# Fitting a nanobody to a greasy helical surface

How does a binder grip a surface made largely of oily side chains? This site on phosphoenolpyruvate--glycerone phosphotransferase, from the Terrabacteria group, is mostly helical, with valine, methionine, leucine and phenylalanine set among polar and acidic residues. A partner has to cover the greasy parts without stranding the polar ones away from water.

The target sequence: MSVGIVLVSHSAQLAAGVLEVAQQMAPGVRIVAAGGMEDGGIGTSFDTITAAVQQADDGDGDGVVLLYDLGSGYLTTETAVEFLEPELGERVTIVDTPFVEGAVSAALTASFGADRKAVVSAALEARTANGPGGVRSVDEM

The starting nanobody: QLQLVESGGGLVQAGGSMRLSCAASRNIGSYVTGWHRQAPGKQRELVAKIYLGLTAYADSVKGRFTISRDNTKNTVYLQMNSLKVEDTAVYYCAAIRVFLFLDYWGQGTQVTVSS

Folding the sequences together gives this model.
């Protein structure tokens, strides 16, 4: 089994889209989208996040890595994790990293069977790794 | 454009060994690289992949196959030991540039394992 991944977004469509992209690199990794409000509106939902974490965790101790799209999603996520069963909450790590790039890096690393620390490290490295860095025009590329 | 060229395939007796090579036309250190295979009448399946020192294998080949990469030669290897008739397939080298989602495939090399 592998580390599970939860993608928290203010938009259900955005979470699902990032899931689709990350899944391309990680067949067989459990990736769960937790986007939008339960009524379909924009926002983050405590209940949706907690359900997604439970779904992403397969019960064999690998744990879950959670990413979010906007800072207010972090606050909802932190609260949701705090109210999980203690054993589950202890194996959930929230990572502050670019949403799409972090999801791809985390999922890819999880697909190699890496443990949660390695998945977290890979997700964090998306902040600085492999991008062009800075701003440049199309003509310079 | 990244070009991948496989070599090393052919006929081998069951229980034997074979090493496949995949030469890349440029540096592949930042790519996820690996081997897939397709047996007649079956879907293509991942055999092994390597990225930044991490390796993963299909269950059917664990303990028998080893993937490695030599970045100074831009080459990925698949060492296949204890070959079985079931390993008979066309083996493809693949490389994926992670954040661009551009995948590149070699032409394939036939591996035939005779009983």
């Amino acid at each position: 089994m592998s580390v599970g991944i939860v993608l928290v977004s203010h938009s259900a469509q955005l979470a699902a889209g990032v899931l689709e992209v990350a899944q391309q690199m990680a067949p067989g990794v459990r990736i769960v989208a937790a986007g939008g409000m339960e009524d379909g509106g924009i926002g983050t939902s405590f209940d949706t996040i907690t359900a997604a974490v439970q779904q992403a965790d397969d019960g064999d101790g690998d744990g879950v890595v959670l990413l979010y799209d906007l800072g207010s999603g972090y606050l909802t996520t932190e609260t949701a994790v705090e109210f999980l069963e203690p054993e589950l909450g202890e194996r959930v790590t929230i990572v502050d990293t670019p949403f799409v790039e972090g999801a791809v890096s985390a999922a890819l690393t999880a697909s190699f069977g890496a443990d949660r620390k390695a998945v977290v490290s890979a997700a964090l490295e998306a902040r600085t790794a492999n991008g062009p860095g800075g701003v440049r025009s199309v003509d310079e590329m | 454009q990244l070009q991948l060229v496989e070599s090393g395939g052919g006929l081998v007796q069951a229980g034997g060994s074979m090493r496949l090579s995949c030469a890349a036309s440029r540096n592949i250190g930042s790519y996820v690289t690996g081997w897939h295979r397709q047996a007649p009448g079956k879907q293509r399946e991942l055999v092994a992949k390597i990225y930044l020192g991490l390796t993963a294998y299909a269950d059917s080949v664990k303990g028998r196959f080893t993937i490695s990469r030599d970045n100074t030669k831009n080459t990925v290897y698949l060492q296949m030991n204890s070959l079985k008739v079931e390993d008979t397939a066309v083996y493809y080298c693949a490389a994926i540039r992670v954040f661009l989602f551009l995948d590149y495939w070699g032409q394939g090399t036939q591996v035939t394992v005779s009983s």

Every structure and effect described here is computed rather than measured. Residues are numbered sequentially along each chain, not by an antibody scheme.

At the start, the binder's CDR2 region surrounds target F112 with K49, Y51, L54 and A56. Binder V32 in CDR1, Y51 and V98 in CDR3 meet target L108. CDR3 also supplies I96, F99 and F101, which cover the area around target M25 and V104.

Each step tries a set of swaps on the working design, the best so far. Swaps carry forward only when the step improves on it.

## Step 1: T55I and F101L

What do T55I and F101L do to complex formation? They are predicted to leave it about the same, so neither is kept.

Binder F101 lies against target V21, Q24, M25 and V104, whereas the smaller leucine reaches only M25. Binder position 55 just grazes target F112 either way. The ring's extra reach seems dispensable here, unless T55I offsets its loss.

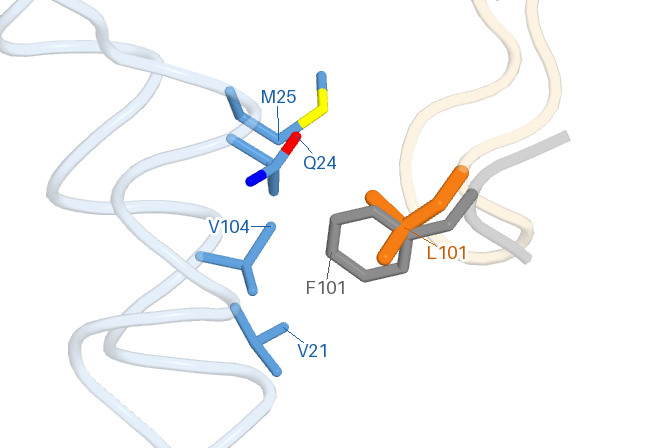
F101L beside target V21, Q24, M25 and V104, with the old side chain gray, the new one orange and target residues blue. Only one of the repeated predictions is pictured each time, with dashes for its possible hydrogen bonds; the description keeps to bonds found in a majority of the models.

## Step 2: G29A, T55I and I96T

What would you expect G29A, T55I and I96T to do to binding strength? The prediction is that they strengthen it, and all three enter the working design.

Binder position 29, in CDR1, still has no lasting contact, 55 still grazes target F112, and T96 meets target M25 as isoleucine did. Elsewhere, binder L54 gains target T109 while binder F99 loses target N130. The loops may settle differently, but no single swap can take the credit.

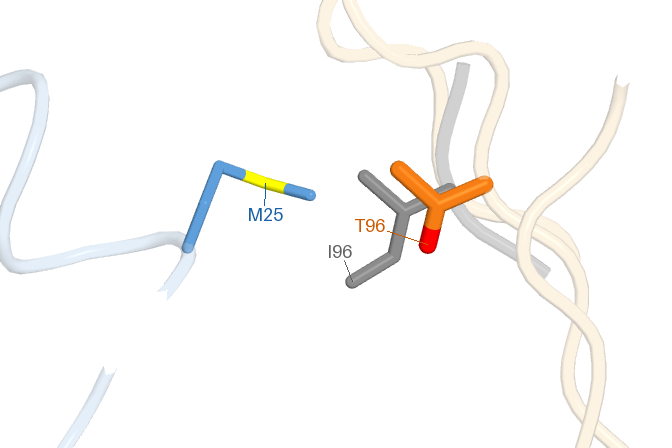
I96T beside target M25.

## Step 3: K49I and A56R

Do K49I and A56R reduce binding? Yes, predicted binding falls sharply.

Binder K49 donates a hydrogen bond to target S111 and, like A56, rests against target F112. The variant cannot be placed reliably, so its contacts are unknown. Isoleucine cannot make that bond, and arginine may crowd a space suited to alanine.

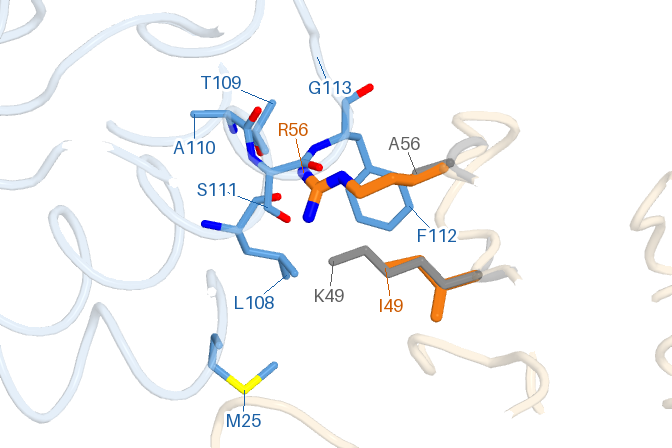
A56R and K49I overlaid on the working design's pose, near target residues including S111 and F112.

## Step 4: L52K and L100S

Is binding enhanced by L52K and L100S? Yes, it is predicted to improve, and both swaps are kept.

Neither binder leucine has a steady partner on the target. The new K52 in CDR2 forms a salt bridge with target E125, while S100 in CDR3 remains free. The charge pair is the likelier explanation, although removing an unused greasy side chain may also help.

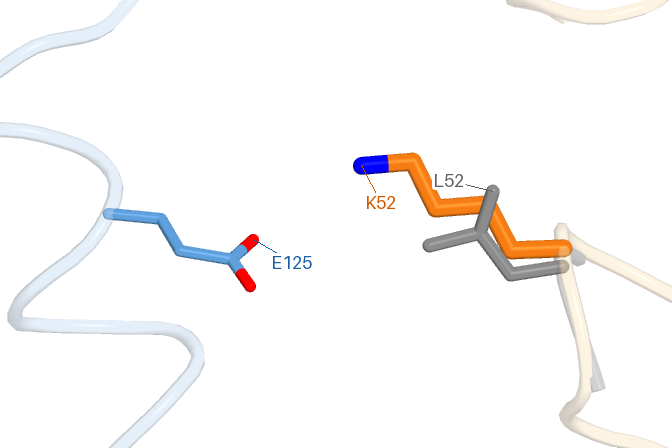
L52K beside target E125.

## Step 5: L54V and V98W

How does complex formation respond to L54V and V98W? It is predicted to be strongly disfavoured.

In the working design, binder L54 covers target T109 and F112, and binder V98 sits against target L108. The variant has no dependable placement. Valine may be too short at 54, tryptophan too bulky at 98, or both.

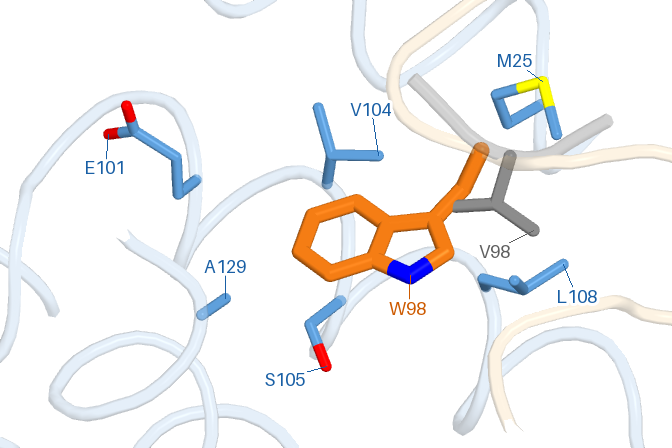
V98W among target residues including M25, V104 and L108.

## Step 6: L54T and F99N

What, if anything, should L54T and F99N do to binding strength? They are expected to weaken it greatly.

Binder L54 lies against target T109 and F112, and binder F99 against target E101 and V104. Both become smaller and more polar, plausibly giving up hydrophobic cover in two loops at once. The variant's position is too uncertain to read new contacts.

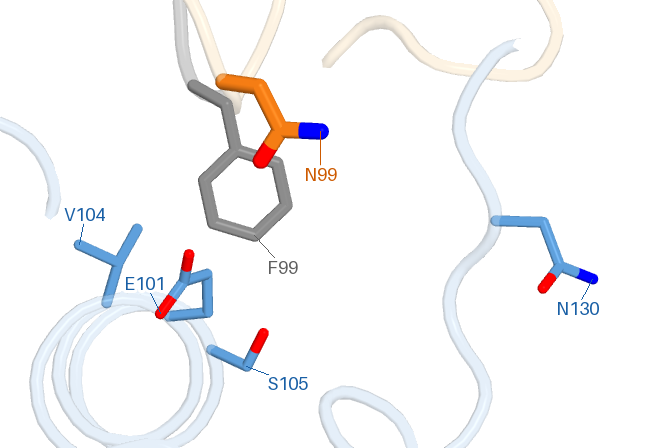
F99N near target E101, V104, S105 and N130.

## Step 7: I50F, Y51L and I55S

Is binding reduced by I50F, Y51L and I55S? Yes, the computed drop is large.

Binder L51 still meets target L108 and F112, and positions 50 and 55 still only brush F112. Binder L54 shifts from target T109 to A114. These modest changes hardly explain the drop, though leucine may fit less well than tyrosine's flat ring.

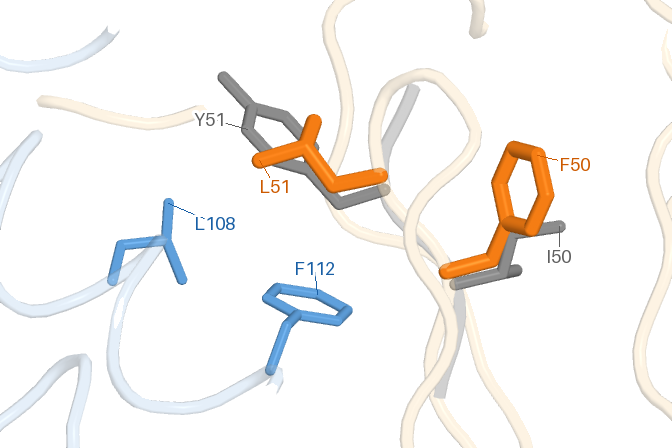
Y51L and I50F beside target L108 and F112.

## Step 8: I55M and V98A

Do I55M and V98A enhance binding? No, predicted binding is greatly diminished.

Binder V98 presses against target L108, but alanine only skims target M25, V104 and L108. Binder position 55 remains at the fringe of target F112. The likeliest cause is a gap left by removing valine's two methyl groups.

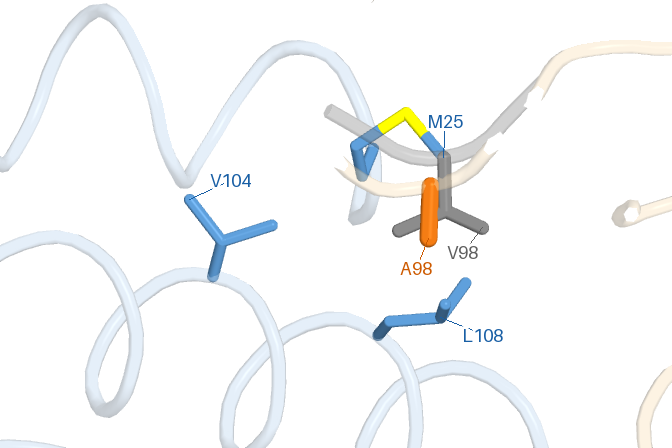
V98A with target M25, V104 and L108.

## Step 9: L54S and A56V

What happens to complex formation with L54S and A56V? It is predicted to become far less favourable.

Both original binder residues touch target F112, and L54 also reaches target T109. No trustworthy arrangement emerges for the variant. Serine offers little greasy surface, while valine's branch may crowd the target's ring.

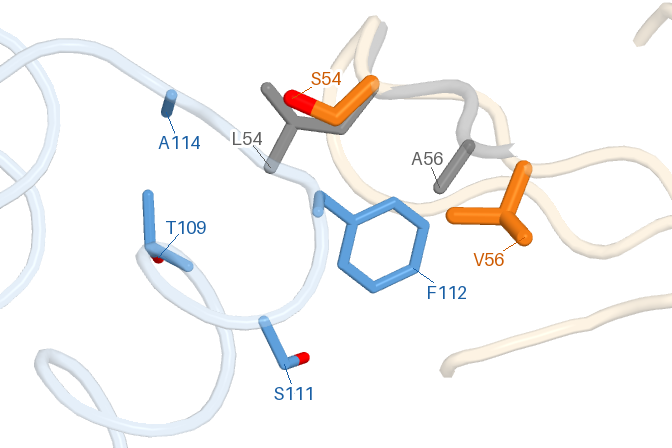
L54S and A56V near target T109, S111, F112 and A114.

## Step 10: I50V and F99E

How would you expect I50V and F99E to affect binding? They weaken it markedly in the prediction.

Binder position 50 keeps its glancing touch on target F112. Binder F99 leans on target E101 and V104, but E99 finds no stable contact. Glutamate probably suffers twice, lacking the ring and bringing negative charge toward the target's E101.

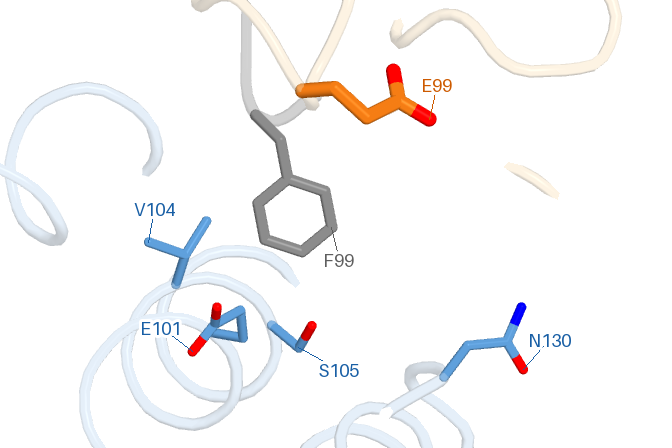
F99E near target E101, V104, S105 and N130.

## Step 11: G53D and D103T

Do G53D and D103T reduce binding? No, they increase predicted binding, and both join the working design.

Neither binder position, 53 in CDR2 or 103 in CDR3, touches the target consistently before or after. Contacts therefore do not explain the gain, which might reflect loop shape or charge distribution.

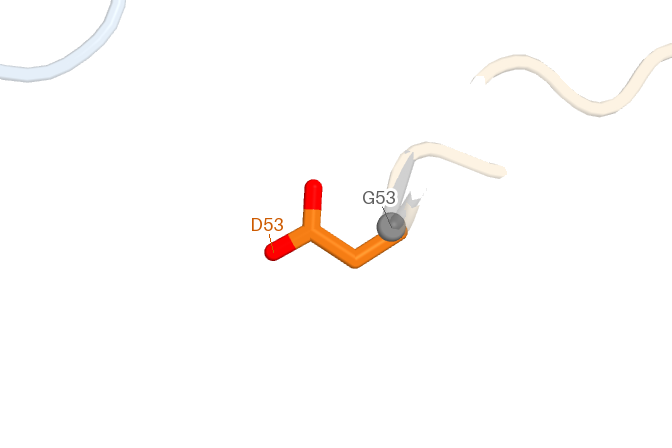
G53D on the binder, with no target residue close enough to draw.

## Step 12: K49A and F101L

Is binding enhanced by K49A and F101L? No, modelled binding is much weaker.

Binder A49 still touches target F112 but loses lysine's hydrogen bond to target S111. Binder L101 keeps target V21 and M25 while losing Q24 and V104, and binder F99 picks up target A129. Since F101L is tolerated in step 1, suspicion falls on K49A, although the surrounding sequence differs.

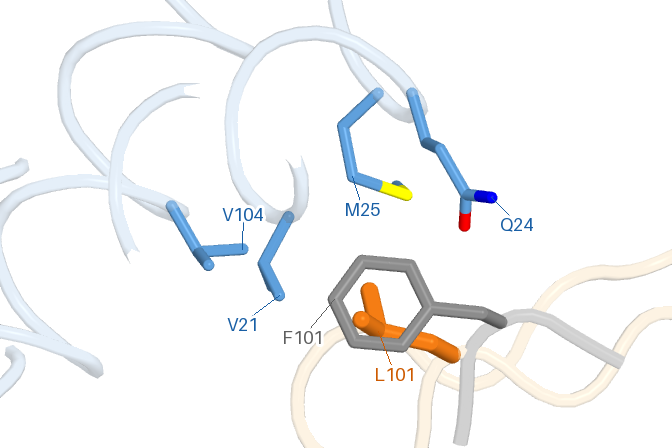
F101L with target V21, Q24, M25 and V104.

## Step 13: Y51R and A56I

What do Y51R and A56I mean for complex formation? It is predicted to be heavily disfavoured.

Binder R51 retains tyrosine's contacts with target L108 and F112, and binder I56 stays against F112. However, the bond from binder K49 to target S111 disappears. Added bulk or nearby positive charge may displace the lysine.

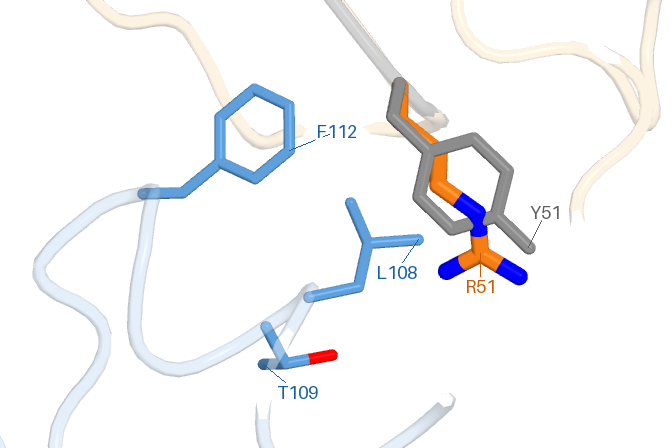
Y51R beside target L108, T109 and F112.

## Step 14: Y51V and L54W

What would Y51V and L54W do to binding strength? They are expected to lower it substantially.

Shortening binder Y51 to valine keeps target F112 but loses L108. Binder W54 also holds F112, trading target T109 for A114 and A118. Those new neighbours apparently cannot make up for poorer coverage of the helix.

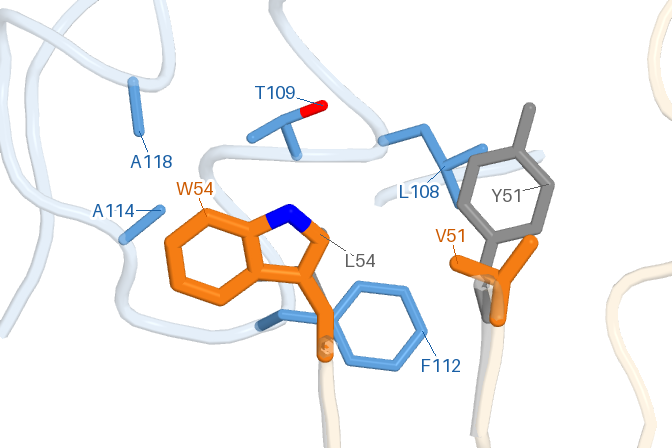
L54W and Y51V with target L108, T109, F112, A114 and A118.

## Step 15: V32I, I50Y and Y51M

Do V32I, I50Y and Y51M reduce binding? Yes, the predicted loss is large.

The swapped binder positions keep their target partners: 32 meets L108, 50 brushes F112, and 51 touches both. Only binder T96 loses its contact, with target M25. That explains little, though the missing tyrosine ring is again a plausible factor.

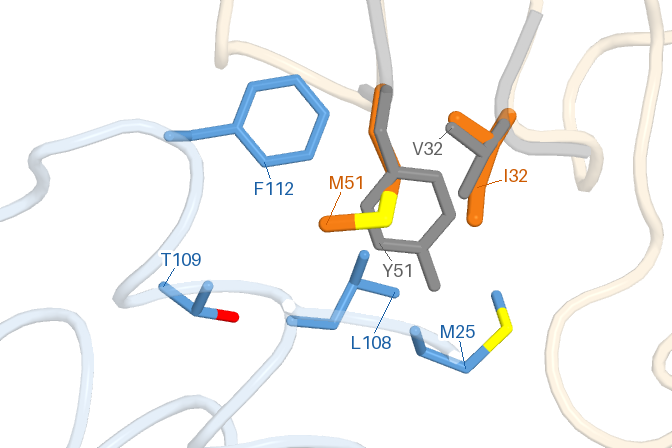
Y51M and V32I near target M25, L108, T109 and F112.

## The design with G29A, L52K, G53D, T55I, I96T, L100S and D103T

The best design combines steps 2, 4 and 11. It is predicted to bind far better than the start, with a confidently modelled interface.

Its sequence: QLQLVESGGGLVQAGGSMRLSCAASRNIASYVTGWHRQAPGKQRELVAKIYKDLIAYADSVKGRFTISRDNTKNTVYLQMNSLKVEDTAVYYCAATRVFSFLTYWGQGTQVTVSS

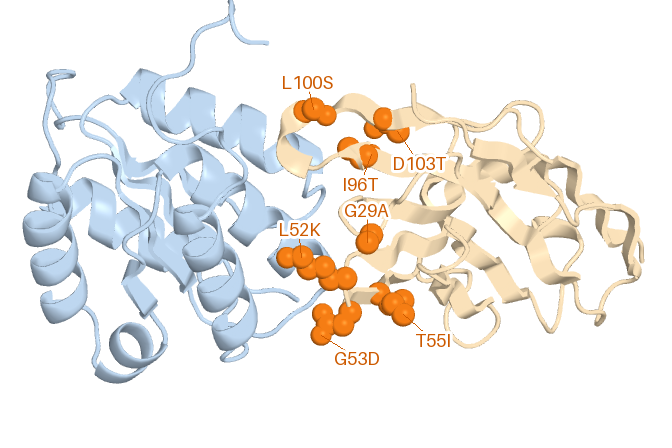
The final complex, with the target pale blue, the binder pale orange and side chains changed from the start as orange spheres.

## What this target wants

The predictions favour a close fit around target L108 and F112: valines at binder 32 and 98, an aromatic Y51, a mid-sized hydrophobic L54 and a small A56. In the binder's CDR3, F99 covers target E101 and V104, while T96 and F101 meet target M25, with some apparent room for leucine at 101.

They also favour two binder lysines, K49 hydrogen bonding to target S111 and K52 pairing with target E125.

Because the swaps come in groups, these preferences are inferences. On that evidence, avoid replacing binder K49 or Y51, resizing 54 or 98, enlarging 56, or making 54 or 99 polar. The predicted gains come from keeping that core intact and changing the positions around it.